# Design review: a minibinder for a peptidase C39 domain

The target is the peptidase C39 domain-containing protein from Ruminococcus gnavus.

Target sequence: MFQKKVHYVSQLGSMDCGIACLTMILNYYGCKSDIVDIGAEIQIGRDGMTLAQMKKIAEKHGFKFAAYQYNHEEKNLIEYLPAILCNDSHYVVVDKTKKKGKYILFDPANGRRVVDFLELRNGYKDISCVRYSK

Starting binder sequence: MSRVARMAIAIAEGVIKAYKAKPGRSYYLYDPKTGMSFYVVVMRQGNKAYIVVVEAEPTEDPDVRKVKLVVQSKDGKYRKEFTFEKRLQ

Folding the sequences together gives this model.
């Protein structure tokens, strides 16, 4: 039995990390869109991708999008993977690995790498995740 | 539409014309904190697809932008990058 996998999407420039992350999550749930398809749904002239824009786009594709505060507790994060994490300037996707306490970080700017939870806690704020819903 | 957005789109249109390609989907982003502008457009030349990326960064002259232009194929086998300054019109 094959498990679903996040397929990495690179950002195209300095400002579209959120679009890349949303593309990875939507494709994980069966949307077959590339980063430009998703980005073209943003109205011209708006600042980067906000969580509200991610929600609107996810809902247009038939997916429920919700933000969850996990209070930097590892057990609460695991429940909602794969998820989008952010800090003040950047978005990443995180998914679990086969090893407890090890996560794969899909960074649209820098590629994929394996990290522990402490690195996620230190580098990123509350989580956002796309929960599949019809 | 802002002068920076018009410049970024015009640069991309020039590339599309030079490649004798047809434009597809696109998006534009702007960051008011940094003044950075970002324009992406897909273009097609026959059965080949390219992504054109224009990033425009402010300089000390408010009418001049430092531009990074990337043209890359969607299959990843082709990439050209240019950096230049451009005066806003």
């Amino acid at each position: 039995m094959f498990q679903k996998k996040v397929h990495y999407v690179s950002q195209l420039g300095s400002m579209d990390c959120g679009i890349a992350c949303l593309t990875m999550i939507l494709n994980y749930y069966g949307c077959k869109s590339d980063i430009v398809d998703i980005g073209a749904e943003i109205q011209i002239g708006r600042d980067g991708m906000t969580l509200a824009q991610m929600k609107k786009i996810a809902e247009k594709h038939g997916f429920k999008f919700a933000a969850y505060q996990y209070n930097h507790e590892e057990k609460n994060l695991i429940e909602y993977l794969p998820a989008i994490l952010c800090n003040d300037s950047h978005y990443v996707v995180v998914d679990k690995t086969k090893k407890k306490g090890k996560y794969i970080l899909f960074d649209p700017a820098n590629g994929r790498r394996v990290v522990d939870f402490l690195e996620l806690r230190n580098g990123y704020k509350d989580i956002s995740c796309v929960r599949y819903s019809k | 539409m802002s002068r920076v957005a018009r410049m970024a789109i015009a640069i991309a249109e020039g590339v599309i014309k030079a490649y004798k390609a047809k434009p597809g989907r696109s998006y534009y982003l702007y960051d008011p904190k940094t003044g950075m502008s970002f324009y992406v457009v897909v273009m097609r030349q026959g059965n080949k697809a390219y992504i054109v990326v224009v990033e425009a960064e402010p300089t000390e002259d408010p009418d001049v932008r430092k531009v990074k232009l990337v043209v890359q194929s969607k299959d990843g086998k082709y990439r050209k990058e240019f950096t230049f300054e451009k005066r806003l019109q």

All structures and effects on binding described here are computed, and none has been tested experimentally.

## The surface around target L12, S14 and V36

Step 1 makes the mutation V40R in the template, meaning the best design so far, which for now is the starting binder. V40 sits on strand 2 and packs against target L12 and V36. Checked in silico, V40R looks like a severe downgrade. The variant has no reliable bound structure, so its contacts cannot be read. A long, charged side chain is probably hard to accommodate against two hydrophobic residues. The template keeps valine.

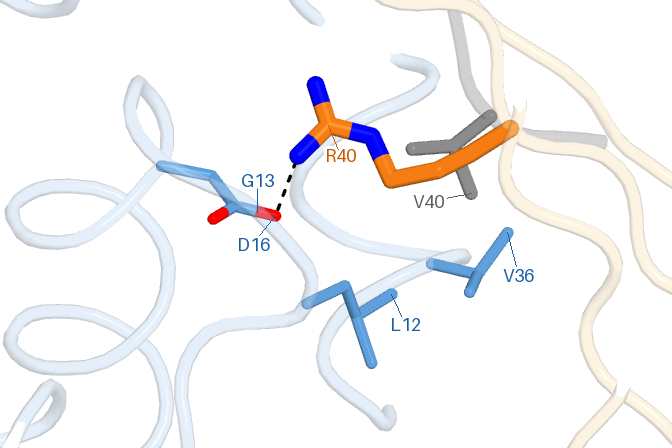
V40R beside target L12, G13, D16 and V36, with the old side chain in gray, the new one in orange and target residues in blue. Only one of the repeated predictions is pictured each time, with dashes for its possible hydrogen bonds; the text counts only contacts that most of the models share.

Step 2 tries V40I, adding one carbon to the same valine against target L12 and V36. The predicted call is reduced binding. I40 still touches L12 but loses V36, and binder Y28 comes away from target G45. This position seems to be sensitive to size even when the chemistry is conserved, and valine stays.

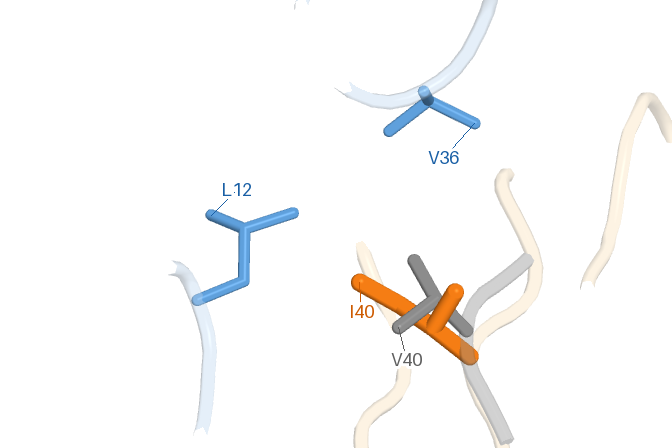
V40I with target L12 and V36.

Step 3 shortens an acidic side chain on strand 3 with E55D. E55 rests against target G13 and S14 and hydrogen bonds to both the backbone and side chain of S14. The computed effect on binding is negative. D55 keeps the S14 interactions but no longer reaches G13, while binder Y30 gains a backbone hydrogen bond with target D47. The lost G13 contact may account for the cost, and E55 is retained.

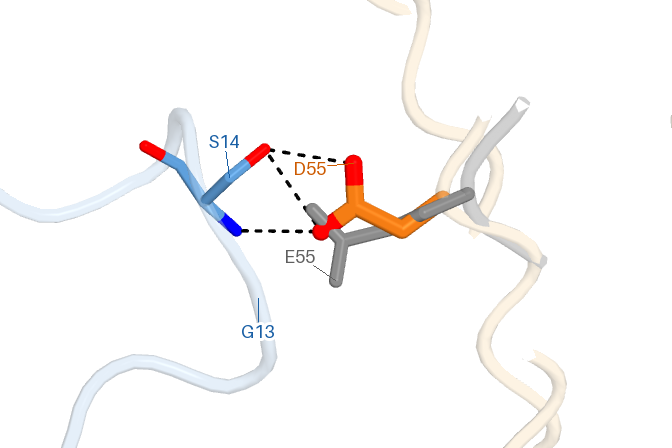
E55D with target G13 and S14.

## Strand 1 and the loops at the interface

Step 4 introduces L29F on strand 1, where leucine lies against target M15, D16, I42 and G48. Binding is expected to get weaker. F29 keeps those partners and adds target I19, but binder Y28 loses its contact with target I44. The ring plausibly finds room at the expense of the neighboring strand's fit, so the template keeps leucine.

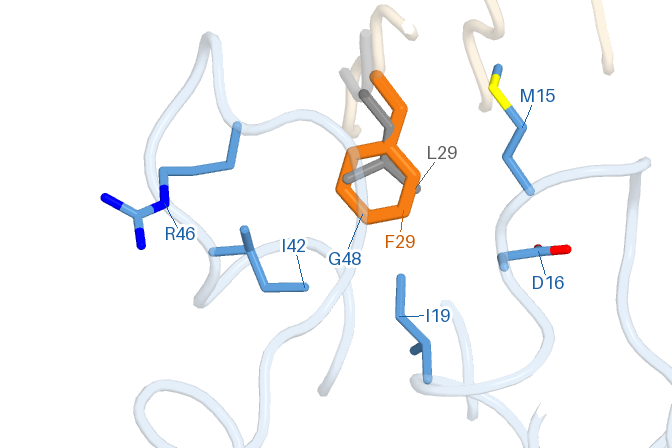
L29F among target M15, D16, I19, I42, R46 and G48.

Step 5 combines R25W and K74L. On strand 1, R25 touches target D37 and A40 and forms a salt bridge with D37, while the binder's loop residue K74 pairs with target D34. Predicted affinity stands far below that of the template. Modeling cannot place this variant on the target with confidence. Replacing two positive charges with hydrophobic groups beside an acidic patch is a plausible cause, although the step cannot apportion the loss between the mutations. Neither is kept.

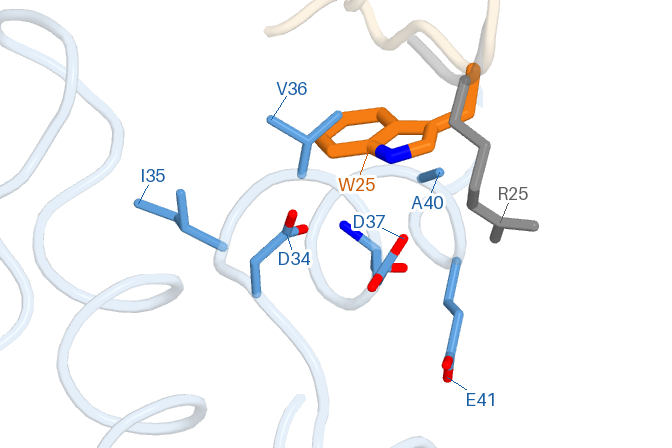
R25W, with the variant laid onto the earlier design's pose, near target D34, I35, V36, D37, A40 and E41.

Step 6 pairs R25K with P32A. R25 is the partner of target D37 and A40, and P32, in the loop after strand 1, leans on target D47. In silico, the pair looks like an upgrade. K25 preserves the arginine's contacts, salt bridge included, while A32 only grazes D47. Binder Y30 gains backbone hydrogen bonds with target G45 and D47, and binder L29 reaches G45, although binder Y28 stops packing against target I44 and G45. Better backbone pairing may explain the gain, but this step does not isolate either mutation. Both enter the template.

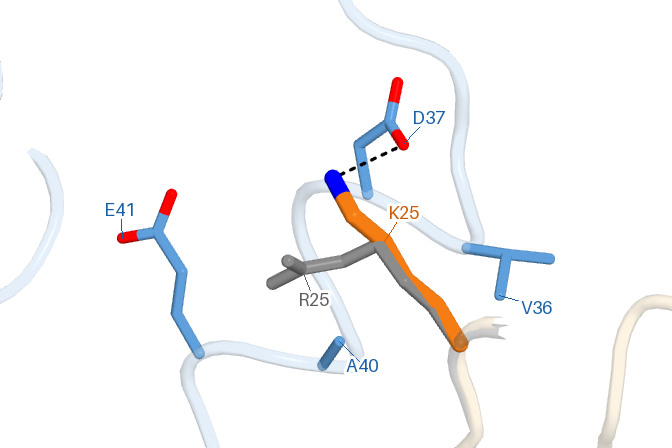
R25K with target V36, D37, A40 and E41.

Step 7 restores proline with A32P while leaving K25 in place. The template's alanine makes only glancing contact with target D47. The prediction is that this reduces binding. Proline packs against D47 again, but target G45 loses both its contact with binder L29 and its backbone hydrogen bond with binder Y30. This isolates a benefit from alanine, probably because proline's ring restricts the backbone just beyond the pairing strand. A32 stays.

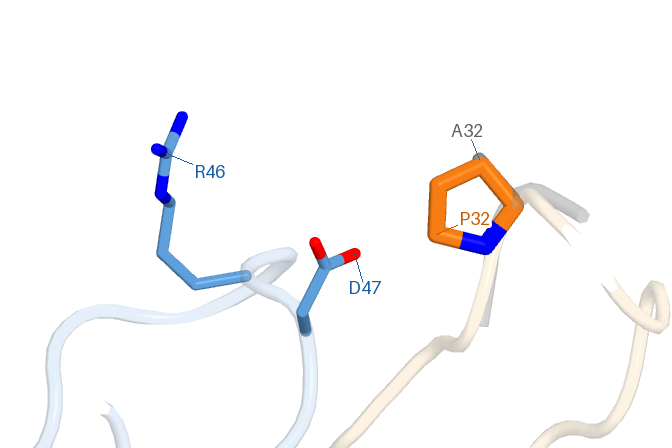
A32P with target R46 and D47.

## The sheet facing target L12, D16 and the D37 helix

Step 8 makes Q72R on strand 4, where glutamine scarcely reaches target L12. The modeled effect on binding is neutral. Arginine is just as marginal against L12, and binder D31 picks up a contact with target M15. Position 72 appears too peripheral for this exchange to matter, and the template is unchanged.

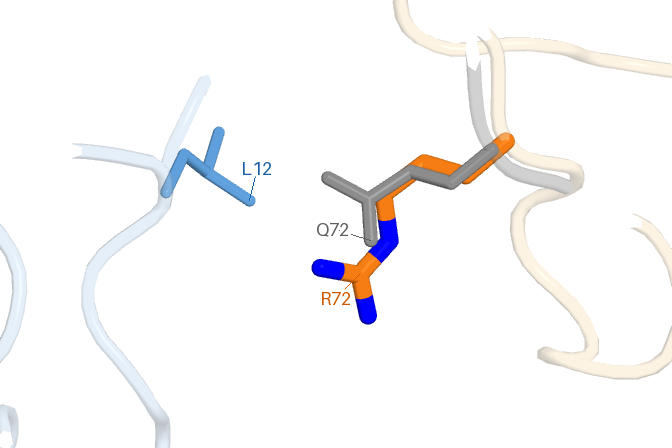
Q72R with target L12.

Step 9 changes two neighbors on strand 1 with Y27M and Y28I. Y27 hydrogen bonds to target D16 and packs against D16, I19, V36 and G39, while Y28 pairs through its backbone with target G45. The expected result is much weaker binding.

M27 still touches D16 and G39 but loses the hydrogen bond and the contacts with I19 and V36. I28 touches target I44, and binder positions 28 to 30 all lose their interactions with G45. Binder K25 trades target A40 for V36 and a salt bridge with D34, and binder M36 meets target M15. Losing both the tyrosine's anchoring contacts and the G45 pairing probably outweighs these additions, though neither mutation can be blamed alone. Both are dropped.

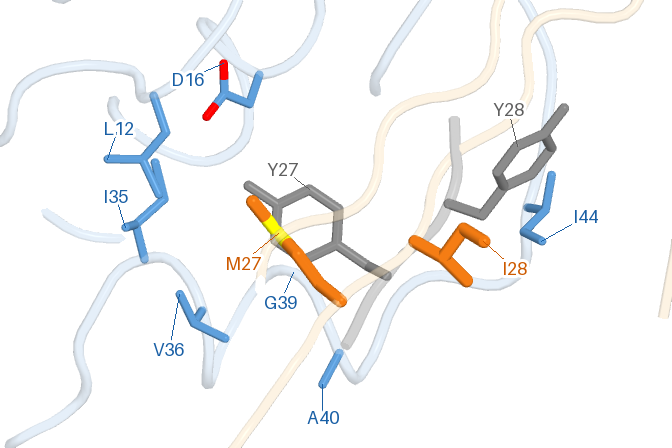
Y27M and Y28I among target L12, D16, I35, V36, G39, A40 and I44.

Step 10 uses K25G to remove the side chain that lies against target D37 and A40 and forms a salt bridge with D37. Computed affinity falls far below the template's. G25 only brushes target V36 and A40. Elsewhere, binder E55 loses target G13 and binder D31 gains target M15. The missing salt bridge and packing are likely causes, and glycine may also loosen the strand. Lysine stays.

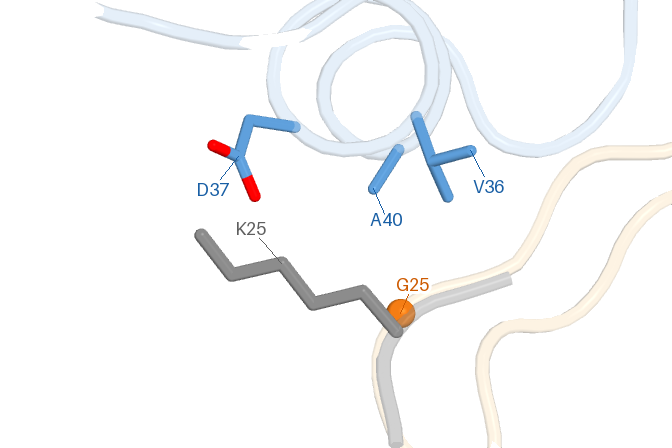
K25G with target V36, D37 and A40.

## The target loops around M15 and D47

Step 11 makes F38M on strand 2, where the phenylalanine ring covers target L12, G13, M15 and D16. Checked computationally, the mutation looks like an improvement in binding. M38 touches the same residues, and binder V40 loses its contact with L12, so the contacts do not explain the gain. A flexible methionine may simply follow this loop's shape more comfortably than a rigid ring. M38 joins the template.

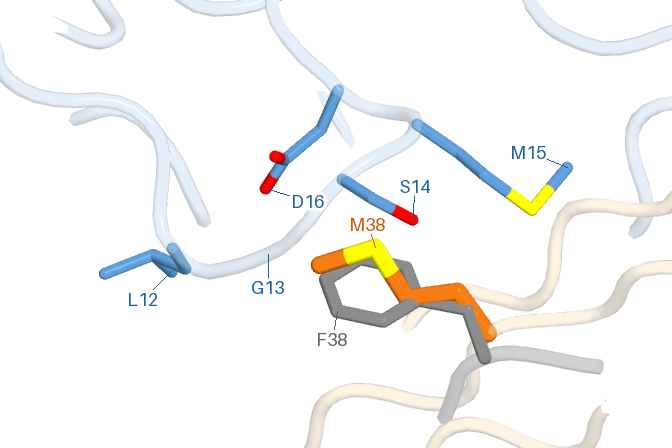
F38M along target L12, G13, S14, M15 and D16.

Step 12 introduces D31G at the end of strand 1, where the binder's aspartate sits close to the like charge of target D47. The predicted call is enhanced binding. G31 itself hardly touches target M15 or D47, but binder Y27 now reaches target Q43, and binder Y30 settles against target I44 and G45. Relief of charge repulsion is the likely reason, perhaps helped by glycine's backbone freedom. G31 is carried forward.

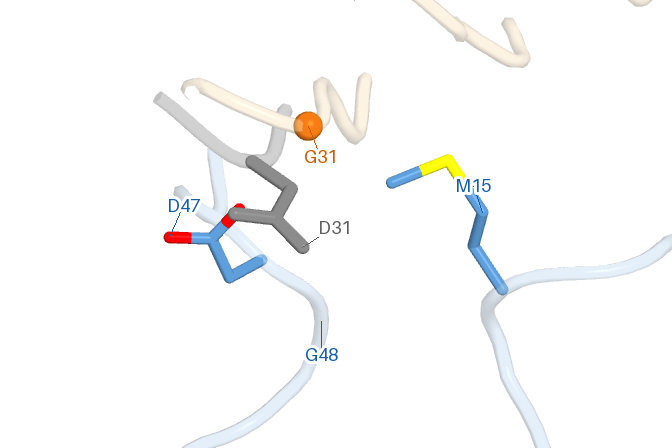
D31G with target M15, D47 and G48.

Step 13 repeats E55D on the updated template, where E55 touches target G13 and hydrogen bonds to the backbone and side chain of target S14. The predicted effect on binding is neutral. D55 keeps those bonds and packs against both G13 and S14. Retaining G13 may be why the shorter side chain is tolerated here when it is costly in step 3. With no clear gain, E55 stays.

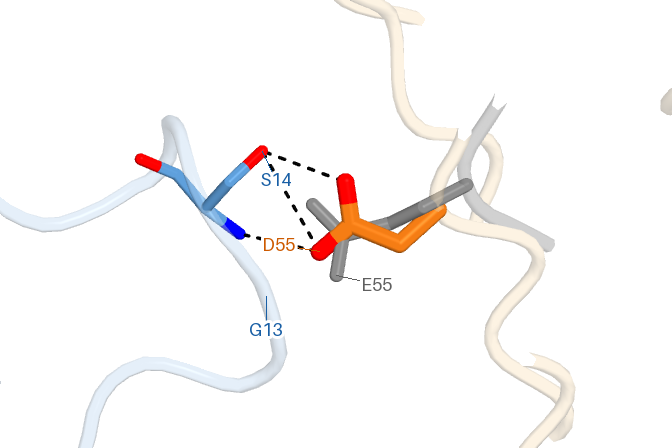
E55D beside target G13 and S14.

Step 14 tries L29Y on strand 1, where leucine now contacts target M15, D16, I19, G45 and G48. Modeled binding gets weaker. Y29 loses D16 while keeping the others, binder Y30 loses target I44, and binder A32 loses target R46. As with phenylalanine, an aromatic ring here seems to disturb the packing of nearby binder residues. Leucine is retained.

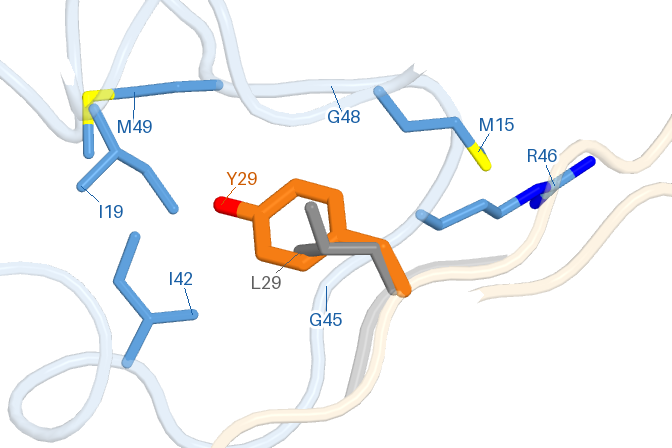
L29Y among target M15, I19, I42, G45, R46, G48 and M49.

## The binder's outer loops and target D34

Step 15 reverses a charge with D61K, at a loop position that has no consistent contact with the target. Predicted affinity is about level with the template's. K61 finds no lasting partner either, so the charge is probably too distant to matter. The mutation is not kept.

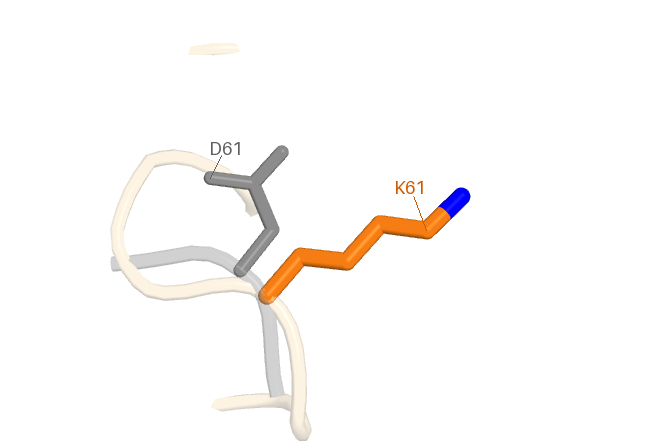
D61K, with no target residue close enough to be drawn.

Step 16 makes K74N, replacing the loop lysine that forms a salt bridge with target D34. In silico, it looks like a wash. N74 has no persistent target contact, which suggests that the bridge contributes little, as is common for ion pairs exposed to water. The template keeps K74.

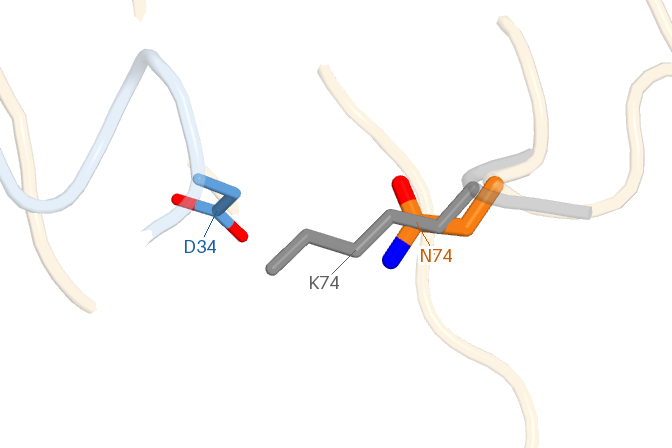
K74N with target D34.

Step 17 puts an aromatic ring in place of that same partner of target D34, with K74F. The prediction is essentially no change in binding. F74 rests against D34 without a salt bridge, and binder I51 loses target V36. Tolerance of both asparagine and phenylalanine points toward R25W as the main problem in step 5, although K74L is never tested alone. K74 remains.

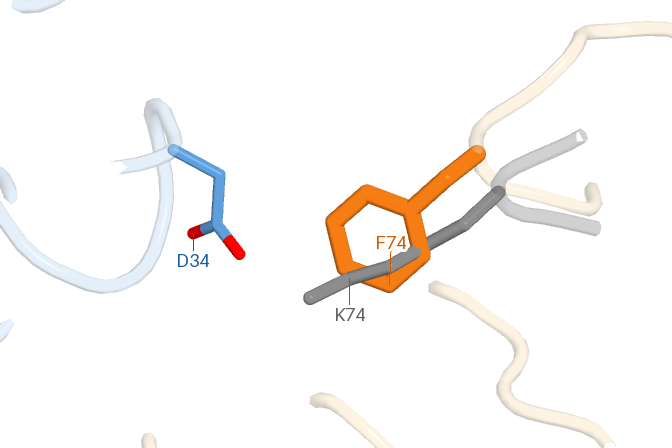
K74F with target D34.

## The whole interface

The best design is the template established in step 12. It carries R25K, D31G, P32A and F38M, and is predicted to bind far better than the starting binder.

Final binder sequence: MSRVARMAIAIAEGVIKAYKAKPGKSYYLYGAKTGMSMYVVVMRQGNKAYIVVVEAEPTEDPDVRKVKLVVQSKDGKYRKEFTFEKRLQ

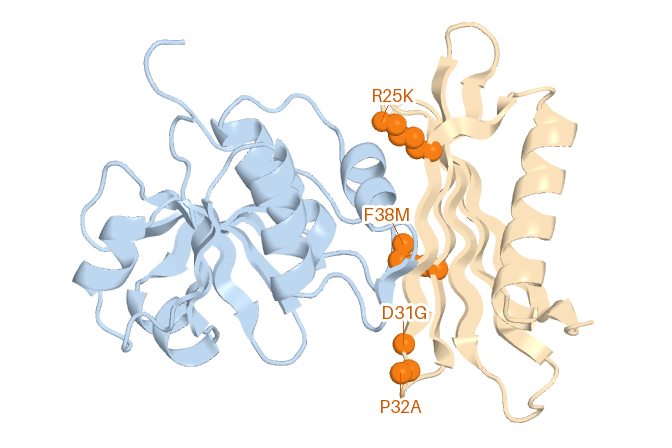
The final complex, with the target in pale blue, the binder in pale orange and the side chains that differ from the start as orange spheres.

The predictions favor a binder whose first strand pairs with the target's backbone from Q43 to D47. Binder Y28 bonds to target Q43 and G45, and binder Y30 to target G45 and D47. Small, uncharged residues suit the end of this strand, with glycine at 31 and alanine at 32. An acid at 31, close to target D47, and proline at 32 are best avoided.

Along that strand, binder position 25 favors a long, positive side chain that can reach target D37, and glycine there is very costly. Position 29 prefers leucine to either aromatic residue tried. Y27 combines broad packing with a hydrogen bond to target D16 and appears worth preserving, though the evidence comes from a double mutation.

On the neighboring strands, the predictions favor methionine over phenylalanine at binder position 38, against target G13, M15 and D16. Position 40 suits a compact valine against target V36, with isoleucine worse and arginine much worse. Position 55 does best with a side chain that bonds to target S14 while still reaching G13, which glutamate does in both templates tested.

Binder positions 61, 72 and 74 tolerate the single mutations tried without offering a gain. Predicted binding appears to depend more on keeping the backbone pairing intact, complementing target D37 with a positive charge, and avoiding extra bulk at binder positions 29 and 40.